Researcher: The target is small ribosomal subunit protein bS20, from the PVC group.

Target sequence: MAEEKSEKNKKTRRPSPLKRDIQDERRRLHNKQFRSRVRTTIRVLQEALQASDKAKHTEMLSELFSLMDKGVKTGVFKQNKADRTKSRFAKTA

Starting nanobody, numbered sequentially along the chain: QVQLQESGGGLVQPGGSLRLSCAASGLTDSILNMGWFRQAPGKEREFVAMIIVMIDIPDYADSVKGRFTISRDNGKNTVYLQMDSLKPEDTAVYYCAAVRSVGSSFYRAELIDSWGQGTQVTVSS

Predicted starting complex, target first:
């Protein structure tokens, strides 16, 4: 039959509407900054390829791989999209 | 080869909205960046907006940030440019553009691999 469970899962179980709004804004800012970093990394990588700057190309390719892995971990991209991106830019190394 | 076909241009009053579409065909799996340039009378083609196709990350020229939105149908070879709060300064021929080479750049018109034929947008004041 229905047992009494402790009915005490309250007060601290979920944020208030105002606290949730603050958390949502911080998440939006973090994702915007992350996406901006990915965009800049790809731009600089492509520029290094145009200039035949092997040192910068290697540096930015490494950074791109790190960002793709982080994007998968945090849910910004699915694994197959990150893997395809890595593969496409690695072909020219 | 990639072929690009724009649509959606027209005449609109200041403050109005238009939505441009660009359909890509051909070797579309090769596209890295896709988006829009524009050319006003007497000016060079200038970058407006692009999207990094594989990861759906957009970028915009400063002059259009907050007013224009680029988007793509999921898994489709069509990009859209939603243009809101249009100004007379936005009057131009809008060109769809694509980059297929990792050693190229969407931000420079001379490095674009494929162009559409253009669609006129006119914002009359």
């Amino acid at each position: 039959m229905a047992e009494e469970k402790s009915e005490k899962n309250k007060k601290t179980r979920r944020p208030s509407p105002l606290k949730r709004d603050i958390q949502d804004e911080r998440r939006r800012l973090h994702n915007k900054q992350f996406r901006s970093r990915v965009r800049t990394t790809i731009r600089v990588l492509q520029e290094a390829l145009q200039a035949s700057d092997k040192a910068k190309h290697t540096e930015m390719l490494s950074e791109l791989f790190s960002l793709m892995d982080k994007g998968v971990k945090t849910g910004v991209f699915k694994q197959n999209k990150a893997d395809r991106t890595k593969s496409r830019f690695a072909k020219t190394a | 080869q990639v072929q690009l076909q724009e649509s959606g241009g027209g005449l609109v009053q200041p403050g109005g909205s238009l939505r441009l579409s660009c359909a890509a065909s051909g070797l579309t799996d090769s596209i890295l960046n896709m988006g829009w340039f524009r050319q006003a009378p007497g000016k060079e083609r200038e970058f407006v907006a692009m999207i990094i196709v594989m990861i759906d990350i957009p970028d915009y020229a400063d002059s259009v940030k907050g007013r224009f939105t680029i988007s793509r149908d999921n898994g489709k070879n069509t990009v859209y440019l939603q243009m809101d709060s249009l100004k007379p300064e936005d009057t131009a021929v809008y060109y769809c553009a694509a980059v297929r080479s990792v050693g190229s750049s969407f931000y420079r018109a001379e490095l674009i691999d494929s162009w559409g034929q253009g669609t006129q947008v006119t914002v009359s004041s």

Modeller: All structures and binding changes here are computational predictions, not measurements.

Researcher: What does Met54Ala do in the nanobody's CDR2?

Modeller: It is predicted to impair binding. Methionine lies against the target's Arg84, Thr85 and Arg88, whereas alanine keeps only Thr85. Hydrogen bonds to Arg88 also shift from the binder's Ser30 and Arg100 to Asp29 and Ile31. The short side chain probably gives up packing with nothing to compensate, so the starting design remains the parent sequence.

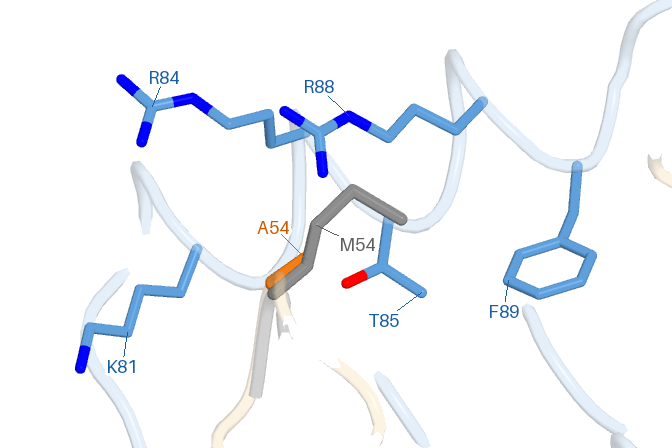
Met54Ala near target Arg84, Thr85 and Arg88, with the old side chain gray, the new one orange and target residues blue. These views use one predicted model apiece and draw its polar contacts as dashes; the text goes by what most predictions agree on, which may be fewer bonds.

Researcher: What about Leu32Gln/Ile57Glu/Arg108Thr, one in each CDR?

Modeller: Computed binding goes down sharply, with no reliable placement of the nanobody. In the parent sequence, Leu32 rests on the target's Arg88, Ile57 nestles among Arg35, Val38, Arg39 and Phe77, and Arg108 grazes Gln50. Putting a charge against valine and phenylalanine could be costly, though the mutations can't be judged separately.

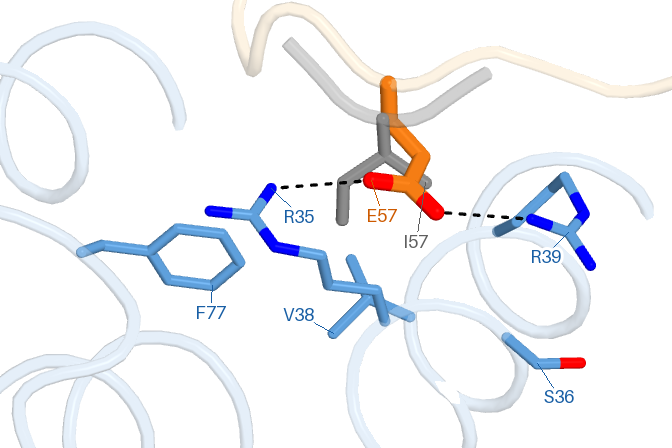
Ile57Glu with target Arg35, Val38, Arg39 and Phe77.

Researcher: And Ile55Ser/Asp56Phe in CDR2, with Ser104Gly in CDR3?

Modeller: This variant is predicted to bind far more weakly, and its pose is uncertain. Ile55 normally packs against the target's Phe77, Asp56 forms a salt bridge with Lys81, and Ser104 has a backbone hydrogen bond to Gln46. Losing a hydrophobic side chain and a charge while loosening CDR3 may all contribute.

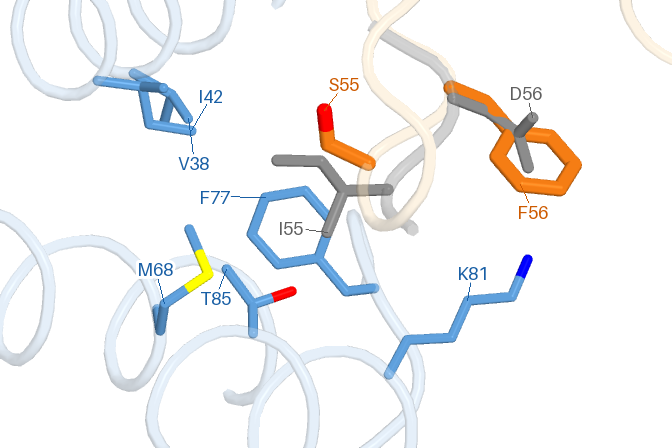
Ile55Ser/Asp56Phe laid onto the parent's pose, near target Phe77 and Lys81.

Researcher: How does Met54Glu/Asp59Pro/Ser105Phe fare?

Modeller: It is predicted to destabilize the complex severely, leaving no dependable structure. Besides replacing Met54, it removes the salt bridge from CDR2's Asp59 to the target's Arg39 and puts a bulky ring where CDR3's Ser105 brushes Gln50. Proline could also distort CDR2, so this says little about glutamate itself.

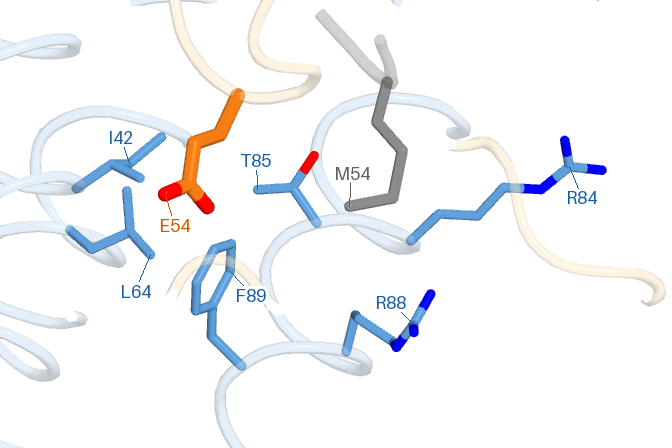
Met54Glu laid onto the parent's pose, near target Arg84, Thr85 and Arg88.

Researcher: What happens with Ser105Pro alone?

Modeller: Computed binding goes up, and this becomes the parent sequence. Where serine only skims the target's Gln50, proline packs against both Gln46 and Gln50. Nearby, the binder's Val102 and Gly103 gain backbone hydrogen bonds to Gln46 and Gln50 respectively, and Arg108 forms a salt bridge with Glu47, although Leu32 and Ile52 lose packing. The rigid ring may hold CDR3 in a shape that fits this helix.

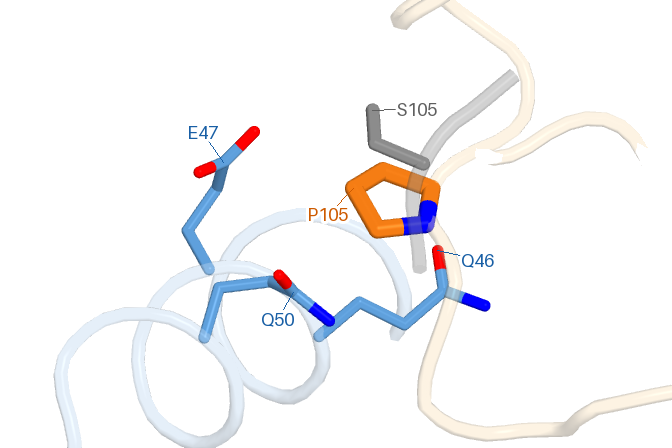
Ser105Pro beside target Gln46, Glu47 and Gln50.

Researcher: Staying in CDR3, what does Ser104Asp/Tyr107Ser do?

Modeller: The pair is predicted to impair binding greatly, and no clear pose emerges. Ser104 now only lightly meets the target's Gln46 and Gln50, while Tyr107 lies against Arg43. Serine can't reproduce that broad aromatic surface, and aspartate brings a negative charge toward the target's Glu47. Either could be responsible.

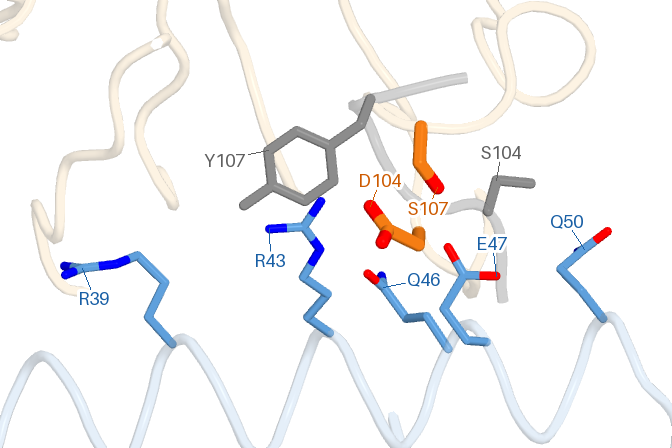
Ser104Asp/Tyr107Ser laid onto the parent's pose, near target Arg43, Gln46, Glu47 and Gln50.

Researcher: What about Asp29Asn/Asp59Gln/Pro105Thr?

Modeller: Much weaker binding is predicted, with the arrangement left unresolved. Asp29 in CDR1 sits at the fringe of the target's Arg84 and Arg88, and Asp59 pairs with Arg39. Neutral amides can't form salt bridges with this arginine-rich surface, and the proline that packs against the glutamines disappears as well.

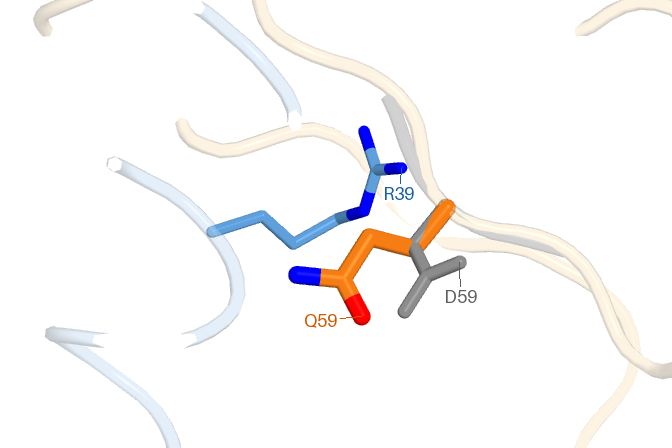
Asp59Gln laid onto the parent's pose, beside target Arg39.

Researcher: And Val102Leu/Leu111Pro, both in CDR3?

Modeller: Computed binding goes down, so neither is kept. Leucine at 102 retains the backbone bond to the target's Gln46 and the packing on Phe89, but trades Arg88 for Thr92. Proline at 111 hardly reaches Gln50, which Leu111 leans against. The binder's Arg100 and Gly103 lose their hydrogen bonds and Arg108 its salt bridge, suggesting a shifted loop that new CDR2 packing doesn't offset.

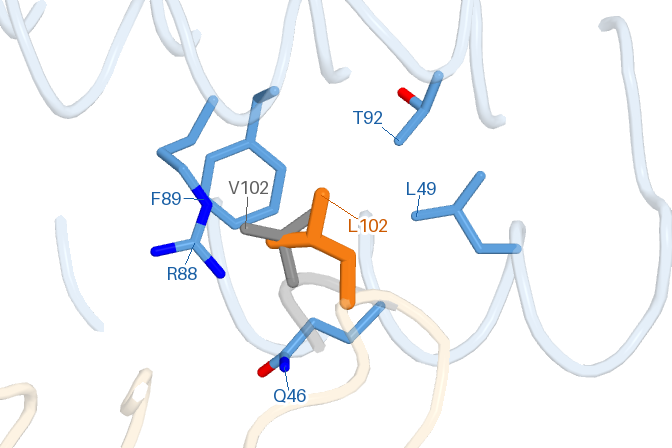
Val102Leu among target Gln46, Arg88, Phe89 and Thr92.

Researcher: What does Ile55Gly do by itself?

Modeller: It is predicted to destabilize the complex drastically, and the nanobody has no trustworthy pose. Glycine removes the side chain that meets the target's Phe77 and makes CDR2 more flexible. Because this mutation stands alone, it points directly to the importance of Ile55, probably through hydrophobic packing, loop shape or both.

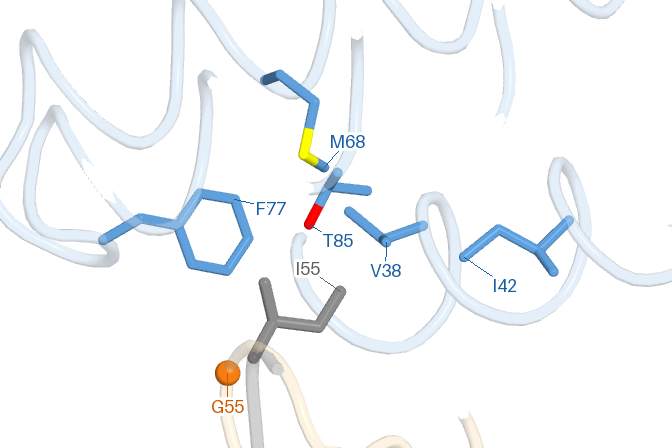
Ile55Gly laid onto the parent's pose, near target Met68, Phe77 and Thr85.

Researcher: How about Pro58Thr in CDR2 with Ser104Val in CDR3?

Modeller: The pair is predicted to bind more tightly, and both mutations join the parent sequence. Threonine keeps proline's backbone hydrogen bond to the target's Arg39. Valine makes a backbone bond to Gln46, which serine only grazes. Its branched side chain might steady the loop, but neither mutation appears alone, so the credit can't be divided.

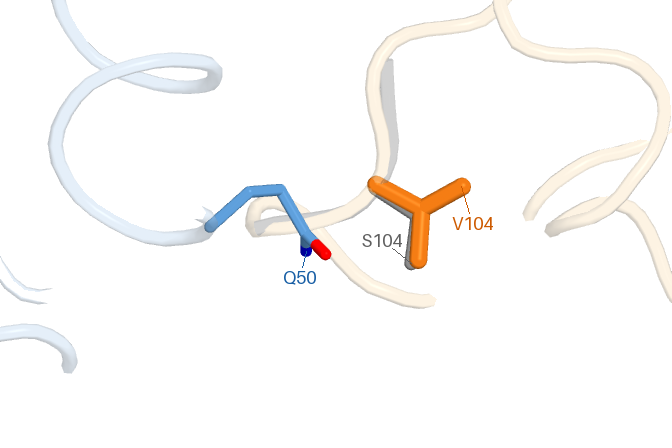
Ser104Val beside target Gln50.

Researcher: What comes of Ile57Leu/Leu111Pro?

Modeller: Computed binding falls steeply, with no convincing pose. Ile57 fits among the target's Arg35, Val38, Arg39 and Phe77, and Leu111 rests on Gln50. Leucine is just as hydrophobic as isoleucine but branches differently, so shape may matter at 57. However, Leu111Pro also belongs to the earlier variant with weaker predicted binding and could share the blame.

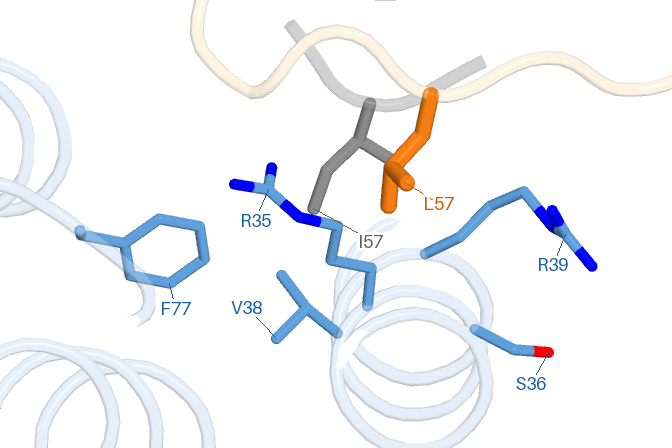
Ile57Leu with target Arg35, Val38, Arg39 and Phe77.

Researcher: And Asp59Gln/Pro105Tyr?

Modeller: This is predicted to impair binding severely, and the complex can't be placed with confidence. Glutamine gives up the charge that pairs with the target's Arg39. Pro105 now tucks against Gln46, Glu47 and Gln50, where tyrosine may be too large and would no longer constrain the backbone.

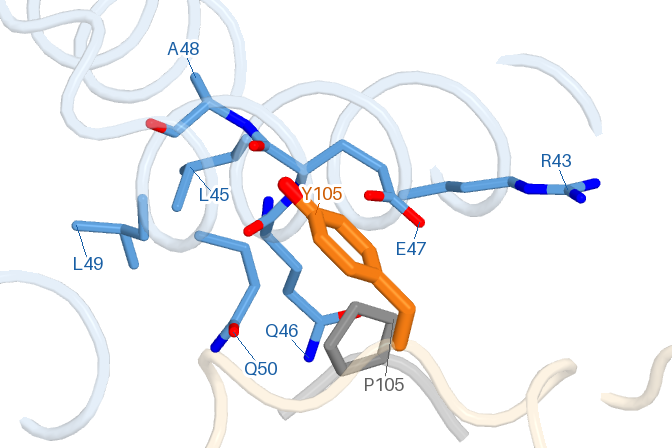
Pro105Tyr laid onto the parent's pose, near target Gln46, Glu47 and Gln50.

Researcher: What does Pro105Thr/Leu111Glu do?

Modeller: The variant is predicted to bind much more weakly, again without a settled pose. Both original residues pack against the target's Gln50. The replacements are more polar, and glutamate might be repelled by the target's Glu47. Asp59 is intact here, so disturbing CDR3 is apparently enough.

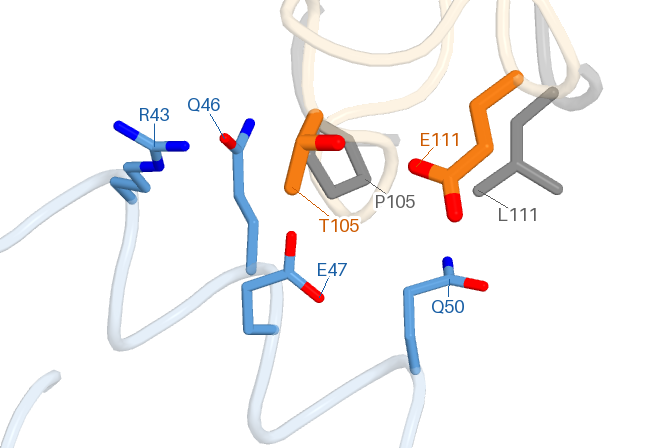
Pro105Thr/Leu111Glu laid onto the parent's pose, near target Gln46, Glu47 and Gln50.

Researcher: Over in CDR1, what about Ser30Glu?

Modeller: Computed binding is essentially unchanged, and the parent sequence stays. Both residues hydrogen-bond to the target's Arg88 through the backbone, which may explain why the side chain matters little. The binder's Asp29 gains a backbone bond to Arg84, but the added glutamate forms no salt bridge.

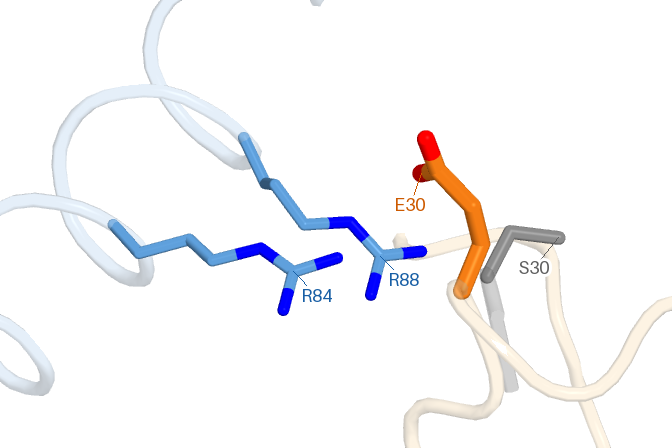
Ser30Glu near target Arg84 and Arg88.

Researcher: And Met54Asp?

Modeller: It is predicted to leave binding about the same and isn't adopted in this round. Methionine now packs only against the target's Arg84. Aspartate keeps that contact and adds salt bridges to Arg84 and Arg88, while the binder's Asp29 and Ile31 gain backbone bonds to those arginines. Unlike alanine, it offers charge pairing in exchange for lost bulk, though the cost of stripping water from the charges may cancel any gain.

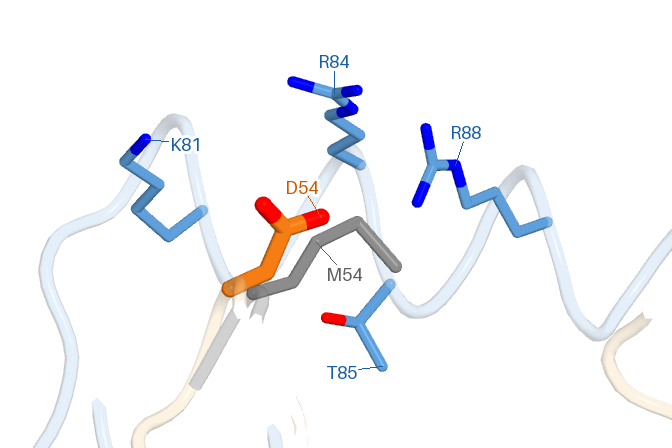
Met54Asp among target Lys81, Arg84, Thr85 and Arg88.

Researcher: What happens with Ile57Val/Asp59Trp?

Modeller: Computed binding drops heavily, and no reliable pose remains. Valine offers less surface to the target's Val38 and Phe77, while tryptophan replaces the salt bridge to Arg39 with a large neutral ring. Both disturb the same patch, and their effects can't be separated.

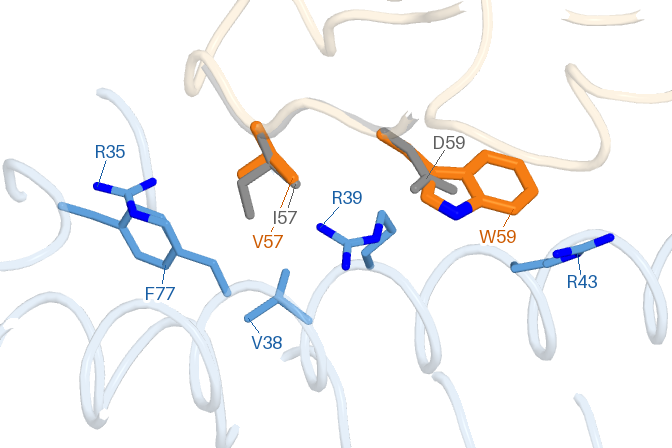
Ile57Val/Asp59Trp laid onto the parent's pose, near target Val38, Arg39 and Phe77.

Researcher: What about Met54Asp/Ser101Asp/Ala109Ser?

Modeller: Together they are predicted to stabilize the complex, and all are carried forward. Asp54 again forms salt bridges with the target's Arg84 and Arg88, and packs against Lys81 where methionine meets Arg84. The CDR1 backbone bonds return, and the binder's Asp29 adds a salt bridge to Arg84. CDR3 positions 101 and 109 make no lasting target contact before or after. Since Met54Asp alone is neutral, one or both presumably help indirectly, perhaps through loop shape or overall charge, but the contacts don't show how.

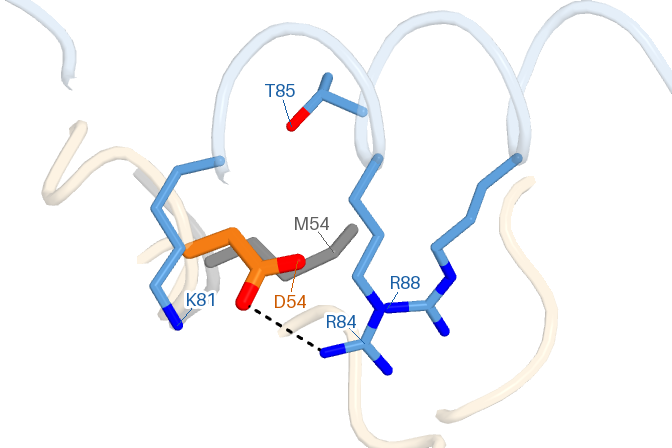
Met54Asp in the combined variant, with target Lys81, Arg84, Thr85 and Arg88.

Researcher: Which design comes out best overall?

Modeller: The one carrying Met54Asp/Pro58Thr/Ser101Asp/Ser104Val/Ser105Pro/Ala109Ser. It is predicted to bind far more tightly than the starting nanobody, with a confidently modelled interface.

Its sequence is: QVQLQESGGGLVQPGGSLRLSCAASGLTDSILNMGWFRQAPGKEREFVAMIIVDIDITDYADSVKGRFTISRDNGKNTVYLQMDSLKPEDTAVYYCAAVRDVGVPFYRSELIDSWGQGTQVTVSS

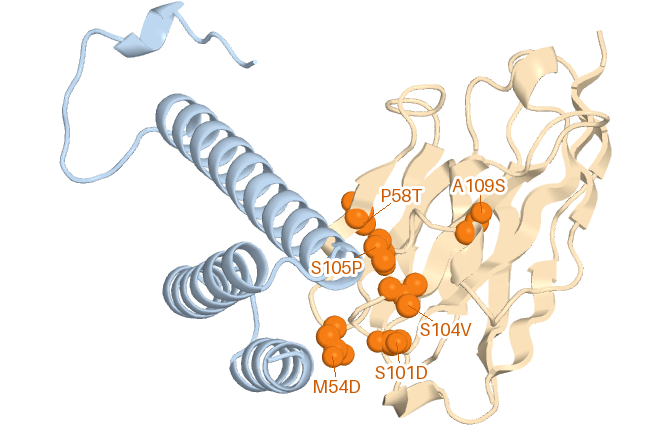
The whole final complex, with the target pale blue, the binder pale orange and side chains that differ from the start as orange spheres.

Researcher: So what does this target want from a binder?

Modeller: The predictions favor hydrophobic anchors flanked by well-placed acidic residues. In CDR2, Ile55 covers the target's Met68, Phe77 and Thr85, and Ile57 fits against Val38, Phe77 and the neighboring arginines. Asp59 pairs with Arg39 and Arg43, while Asp29 pairs with Arg84 and Asp54 with both Arg84 and Arg88. Added negative charge isn't automatically rewarded, as the lone mutations at 30 and 54 show.

In CDR3, they favor compact nonpolar residues, with Val102 against the target's Arg88 and Phe89 and Pro105 against Gln46 and Gln50. Backbone hydrogen bonds from positions 102 to 104 hold those glutamines, Tyr107 covers Arg43, and Arg108 pairs with Glu47.

The clearest things to avoid are glycine at 55 and alanine at 54. Replacing Ile57, Asp59, Pro105 or Tyr107, or putting proline at 111, also accompanies weaker predicted binding, although that evidence comes only from combined mutations.